# Shaping a minibinder against a HicB-like antitoxin

The surface covered by the binder had two neighbouring parts: a stretch of β-sheet with exposed hydrophobic side chains among polar and acidic ones, and a helix with an aromatic face. It belonged to a HicB-like antitoxin domain-containing protein from Bacteroidota, and the sequence used may be just one domain of that protein.

Target: MTITAIIEQGEDGWLVGQLKEFPAVIDQGKTVEELKQNLLAGLQFYLEVQADLTTQEYAGRTYTQESLVA

Starting minibinder, 92 residues: RRRFRRLVEWLARRFDLSPEAYARVFALHVIFTDAEGLDEETLEEIIEDLESILAGLDAGEFDLSPDDESTFREIVRINLAKAQRALRAARQ

Folding the sequences together gives this model.
Amino acid sequence: MTITAIIEQGEDGWLVGQLKEFPAVIDQGKTVEELKQNLLAGLQFYLEVQADLTTQEYAGRTYTQESLVA
Amino acid sequence: RRRFRRLVEWLARRFDLSPEAYARVFALHVIFTDAEGLDEETLEEIIEDLESILAGLDAGEFDLSPDDESTFREIVRINLAKAQRALRAARQ
Repeated sequence: MTITAIIEQGEDGWLVGQLKEFPAVIDQGKTVEELKQNLLAGLQFYLEVQADLTTQEYAGRTYTQESLVA
Repeated sequence: RRRFRRLVEWLARRFDLSPEAYARVFALHVIFTDAEGLDEETLEEIIEDLESILAGLDAGEFDLSPDDESTFREIVRINLAKAQRALRAARQ
């Protein structure tokens, strides 16, 4: 799976980026490297939030969890 | 300071927000920063503003396409989660 940043340059020289595959993840940076690091951190947080929301849907239900490793 | 003001301006252009809608999302630029540096009162106000934006989305107040509405809602929910985490940390 490839994760792609769509990057635009602002008027003040800063970059703004949005993940193509996860459009809710947006961030900024002064360099492409900084922006990529910020976007990856944002993706990690987004995935944590989505995982919590999924688990909350099982509140009051009996279930088990198993980790998948590729 | 206001390191994410550019992101709020980006949002306004991306979603073609009215001036009134833009004013409502202004709270997002504060929370894009390090929310753990904000006091409880400020975080509570930000949370209330973000919850109001979500209610407005549910009520169709932003006039967005279904895809745009879904993306915008997720952006708001992520930032609400950040503010809530920071508020719990501030209360410890």

Binder helix 1 lay across the target's strand residues W14, V16 and I26. Binder helix 4 ran past the target's loop residues P23 and A24 to its helical F45, Y46 and V49.

All structures and binding outcomes here were computed, and none was measured. Each step mutated the baseline, meaning the best design up to that point, and was compared with it. Mutations always refer to the binder.

## Step 1: E74V/I78T

Against this target, the E74V/I78T variant was predicted to be a worse binder than the baseline. In helix 4, E74 had hydrogen-bonded to target Y46, whereas valine offered only nonpolar contact with Y46 and A24. I78 had reached target A24, F45 and Y46, but the smaller, more polar threonine met only F45. Either loss could have mattered, and a new salt bridge from binder R13 to target E8 apparently did not compensate. Neither mutation was kept.

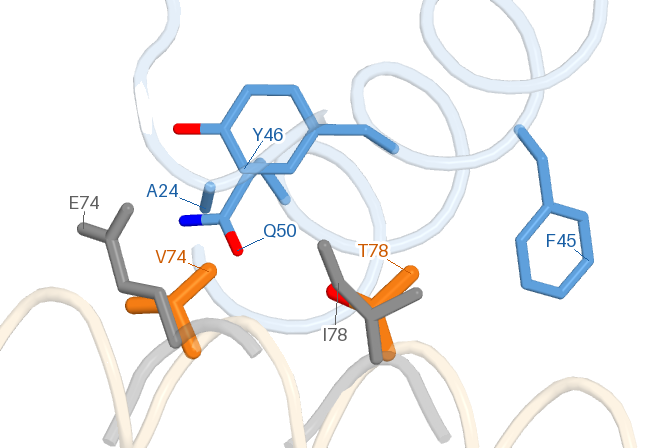
E74V and I78T beside target A24, F45, Y46 and Q50, with old side chains in gray, new ones in orange and target residues in blue. Each close-up shows one of several predicted models, with close polar atoms joined by dashes; the text goes by what most predictions agree on, which may be fewer bonds.

## Step 2: L7Y/E74I

Introducing L7Y/E74I sharply lowered predicted affinity. L7, in helix 1, had rested against target I26, D27 and Q28, and E74 had bonded to target Y46. The variant could not be placed reliably on the target, so its contacts were unknown. Tyrosine may have been too bulky against the strand, and isoleucine could not supply the hydrogen bond. The baseline stood.

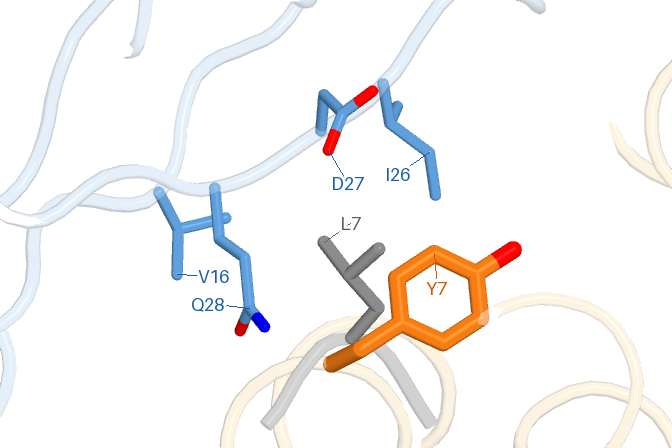
L7Y superimposed on the baseline pose, with target V16, I26, D27 and Q28.

## Step 3: L7M/A81V

What L7M/A81V did was boost predicted binding. Methionine kept leucine's contacts with target I26, D27 and Q28 and also reached V16, plausibly because it is longer and more flexible. In helix 4, A81 had touched target F45 and V49, while valine touched only V49. Binder E74, I75 and I78 gained contacts with target A24, I26 and V49 respectively, suggesting a snugger fit overall. The two mutations shared the credit and entered the baseline.

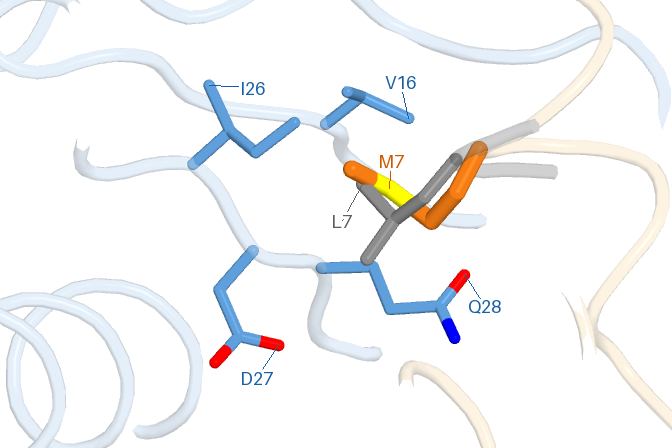
L7M with target V16, I26, D27 and Q28.

## Step 4: R6L/R13K

In a word, the prediction for these helix 1 mutations, R6L/R13K, was neutral. R6 had formed a salt bridge with target D12 and a hydrogen bond with Q28 while lying against W14, V16 and Q28. Leucine lost the polar bonds but kept the packing and added target G10, which may have offset the loss. Neither residue at binder position 13 held a lasting contact, and binder E74 let go of target Y46. The pair was not adopted.

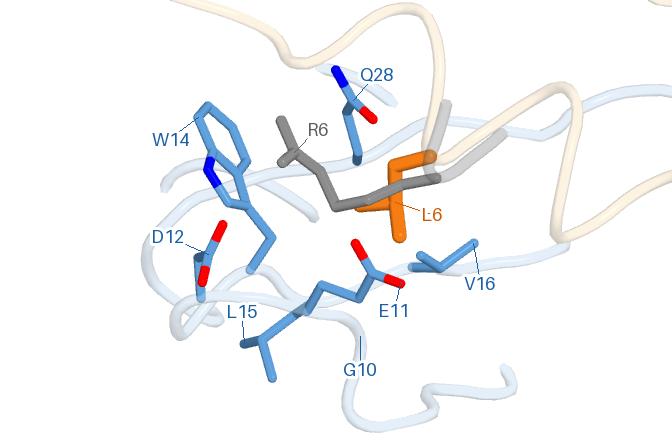
R6L with target G10, E11, D12, W14, L15, V16 and Q28.

## Step 5: I78V/V81T

The I78V/V81T variant was modelled as a weaker binder than the baseline. Shortening I78 kept target F45 and Y46 but gave up V49. Threonine at binder position 81 still met V49, though it brought a hydroxyl to a nonpolar partner. Binder E74 also lost its packing with target Y46. Together these changes probably weakened the hydrophobic seal along the target helix, and both mutations were dropped.

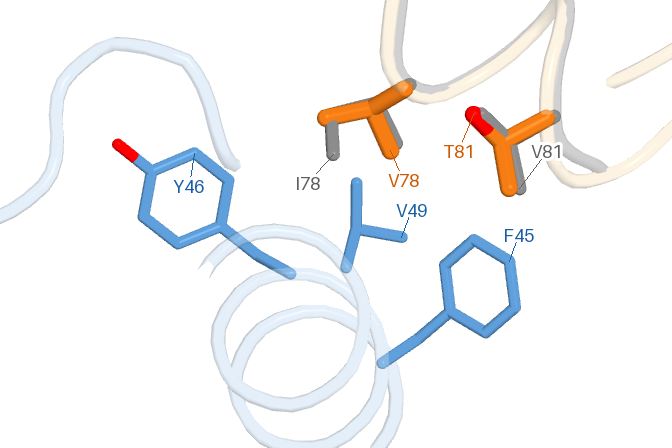
I78V and V81T with target F45, Y46 and V49.

## Step 6: E9K/V81D

Introducing E9K/V81D greatly reduced computed affinity. E9, in helix 1, had sat near the like-charged target E11, so lysine might have been expected to help. Aspartate, however, put a charge where V81 had covered target V49, and burying a charge is costly. That seemed the likelier cause, but the prediction gave no dependable complex in which to check it. The baseline was unchanged.

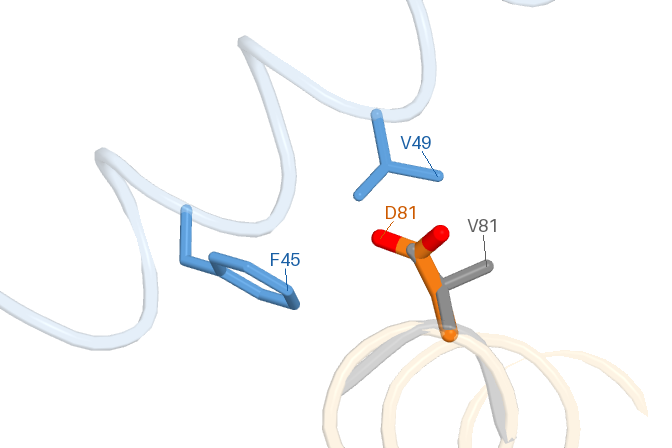
V81D superimposed on the baseline pose, with target F45 and V49.

## Step 7: F4P/D16G

The effect of F4P/D16G was to strengthen predicted binding. Both positions lay in binder loops, and neither made a persistent target contact before or after, so contacts did not explain the gain. Proline restricts a backbone and glycine permits unusual turns, which might have suited these loops. Both mutations were carried forward.

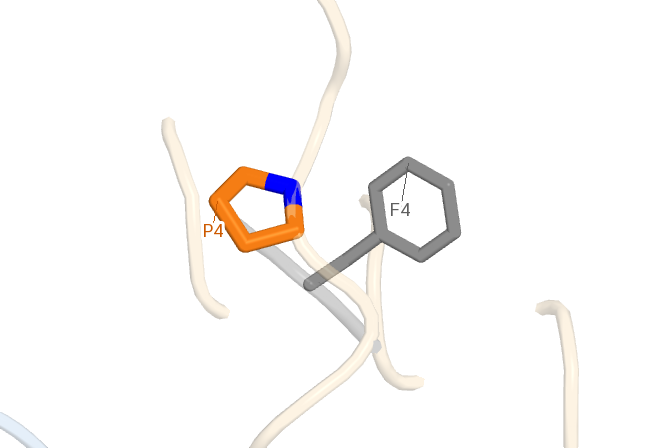
F4P, with no target residue near enough to be drawn.

## Step 8: R13K/F32M

Summed up in a word, R13K/F32M was predicted to be neutral. In this baseline, binder R13 formed a salt bridge with target E8, which lysine only grazed. In helix 2, methionine took over F32's contact with target I26, and binder T33 gained one with target Q28. An aromatic ring therefore seemed dispensable at position 32 when another hydrophobic side chain replaced it. The baseline was retained.

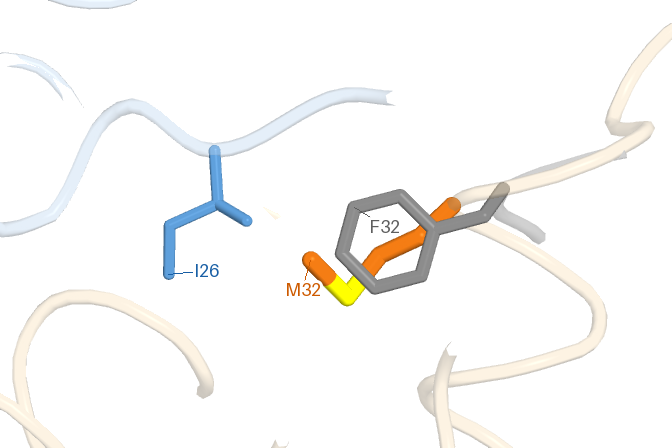
F32M with target I26.

## Step 9: W10H/R14H

The W10H/R14H variant was expected to bind the target less well than the baseline. In helix 1, W10 had hydrogen-bonded to target E8 while spreading over V16, Q18 and I26. Histidine preserved that bond and the V16 contact but no longer reached Q18 or I26. Binder position 14 only brushed target Q18 with either side chain. Binder R6 also lost its packing with target W14 and V16 and its bond to Q28. The smaller ring at position 10 was the more plausible cause, and neither mutation was kept.

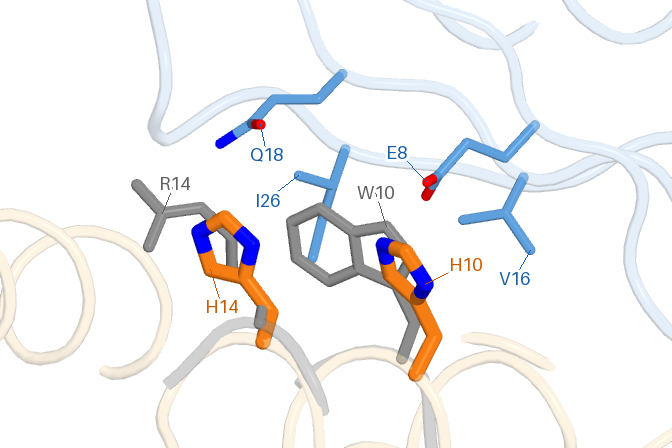
W10H and R14H with target E8, V16, Q18 and I26.

## Step 10: R6Y/R85E

Introducing R6Y/R85E lowered predicted affinity. Tyrosine still lay against target W14 and V16 but lost R6's links to D12 and Q28. In helix 4, glutamate retained R85's contact with target F45 but not its salt bridge to D52. Since a variant lacking R6's polar bonds had held level in step 4, the charge reversal at binder position 85 was a reasonable suspect, though tyrosine may also have fitted less well than leucine. The pair was discarded.

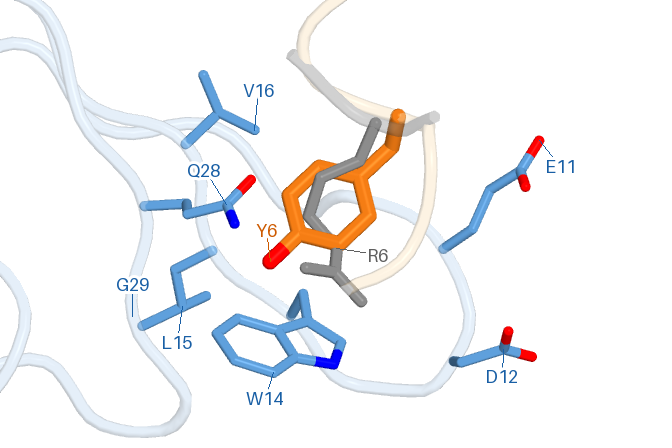
R6Y with target E11, D12, W14, L15, V16, Q28 and G29.

## Step 11: L11M/I75A

What L11M/I75A did was cut predicted binding severely. L11 in helix 1 and I75 in helix 4 had converged on target I26, with I75 also covering A24. Methionine and alanine made only glancing contact with those partners. Alanine in particular probably left a gap where the two helices met the target, although its effect was not isolated. The baseline stayed.

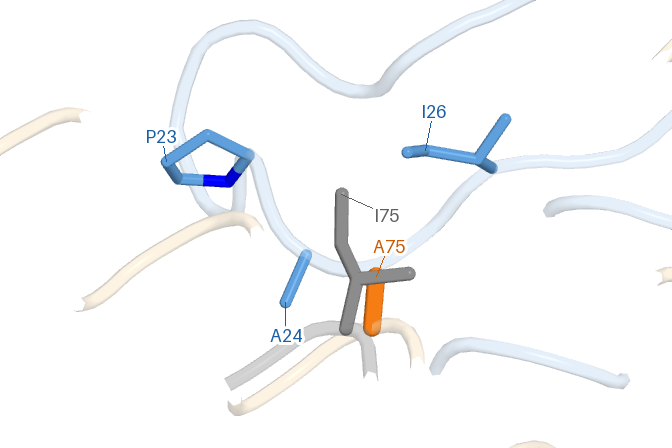
I75A with target P23, A24 and I26.

## Step 12: M7K/R14V

In brief, the prediction for M7K/R14V was much worse. Lysine kept M7's contacts with target I26, D27 and Q28 and even formed a salt bridge with D27, but it lost V16. Valine gave up R14's faint contact with target Q18. Binder R6 gained contact with target E11 and lost its hydrogen bond to Q28. The new salt bridge may have been poor payment for placing a charge at a largely hydrophobic site. Neither mutation survived.

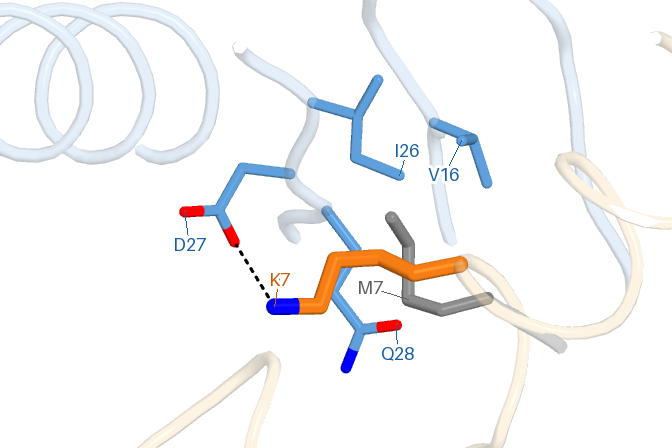
M7K with target V16, I26, D27 and Q28.

## Step 13: W10R/E74G

The W10R/E74G variant was computed to be a far poorer binder than the baseline. W10 had bonded to target E8 and covered V16, Q18 and I26, while E74 had leaned on target Y46. No trustworthy arrangement emerged for the variant. Arginine could in principle pair with E8 but lacks tryptophan's broad ring, and glycine both removes a side chain and tends to destabilize helices. Both mutations were set aside.

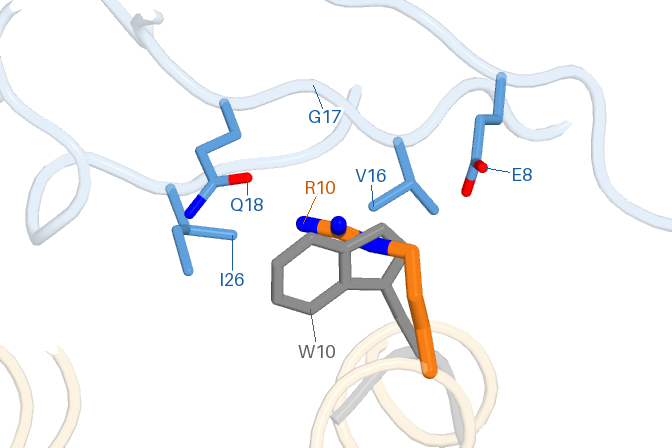
W10R with target E8, V16, G17, Q18 and I26.

## Step 14: R2N/I78V

Introducing R2N/I78V left predicted affinity about the same. Binder position 2, in the opening loop, stayed clear of the target with either residue. As in step 5, valine at position 78 held target F45 and Y46 but lost V49. Its tolerance here pointed toward V81T as the earlier problem, although the baseline and accompanying mutation differed. The baseline did not change.

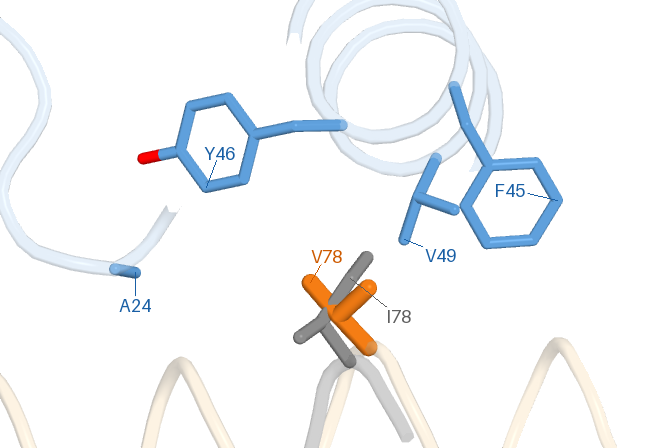
I78V with target A24, F45, Y46 and V49.

## Step 15: H29Q/R88A

What H29Q/R88A did was improve predicted binding. In helix 2, H29 had made no lasting target contact, whereas glutamine, whose amide can donate and accept hydrogen bonds, bonded to target Q28. Binder position 88, in helix 4, had no regular partner before or after. Binder R5 gained a backbone hydrogen bond with target E11, and binder F32 reached target D27. The glutamine bond offered a plausible explanation, though R88A could have contributed. Both joined the baseline.

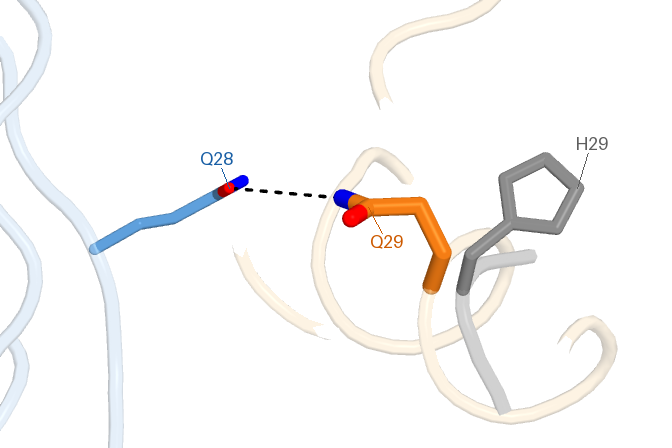
H29Q with target Q28.

## Step 16: V25L/R77Q

The one-word prediction for V25L/R77Q was neutral. Binder position 25, in helix 2, did not engage the target with either side chain. In helix 4, glutamine lost R77's hydrogen bond to target Q50, and binder R5 lost its backbone bond to target E11. Binder R6 and L11 gained packing with target D12 and I26 respectively. The lost bonds were apparently minor or compensated, and the pair was not kept.

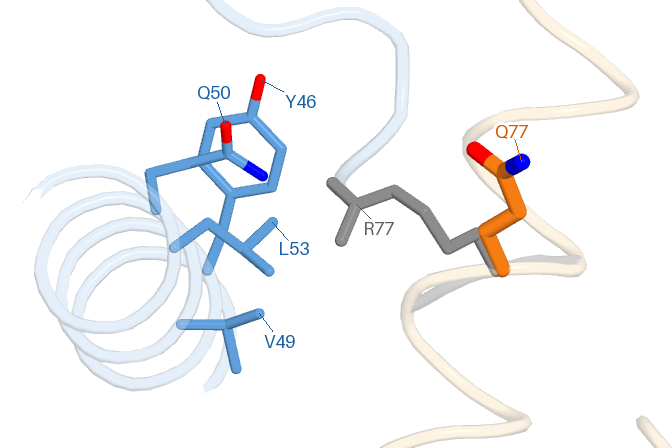
R77Q with target Y46, V49, Q50 and L53.

## What the target wanted

The best design came from step 15 and carried F4P/L7M/D16G/H29Q/A81V/R88A. It was predicted to bind far better than the starting design, with a confidently modelled interface.

Final sequence: RRRPRRMVEWLARRFGLSPEAYARVFALQVIFTDAEGLDEETLEEIIEDLESILAGLDAGEFDLSPDDESTFREIVRINLVKAQRALAAARQ

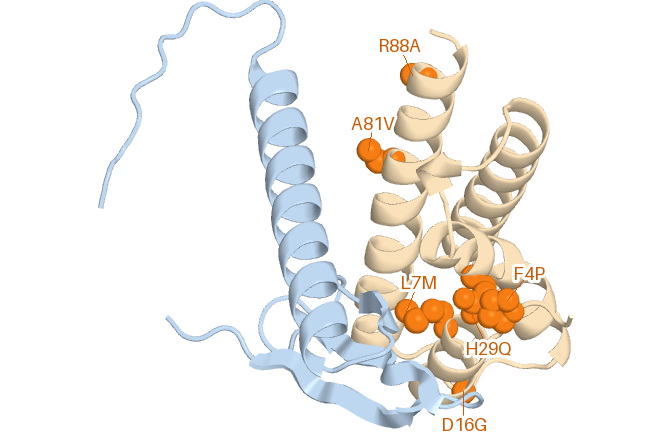
The whole final complex, with the target in pale blue, the binder in pale orange and side chains that differ from the start as orange spheres.

Mutations came in pairs, so preferences at single positions remained inferences. On the target's sheet, the predictions favored flexible, nonpolar methionine at binder position 7 and a broad tryptophan at position 10, both covering target V16 and I26. They also favored closing in on I26 with binder L11, I75 and a hydrophobic residue at position 32. Along the target's F45, Y46 and V49, they favored isoleucine or valine at binder position 78 and valine at 81.

Around this core, the favored design paired binder R6 with target D12, binder R85 with target D52 and binder Q29 with target Q28. The polar bonds of binder R6, R13 and R77 appeared negotiable. Proline at binder position 4 and glycine at 16 were favored together, without touching the target.

The predictions argued against charge or a bulky ring at binder position 7, histidine or arginine at 10, alanine at 75, polar side chains at 78 and 81, and an acid at 85. Every variant that replaced binder E74 also fared worse in the models. Above all, they favored keeping the target's hydrophobic surface covered, even when a salt bridge was on offer in exchange.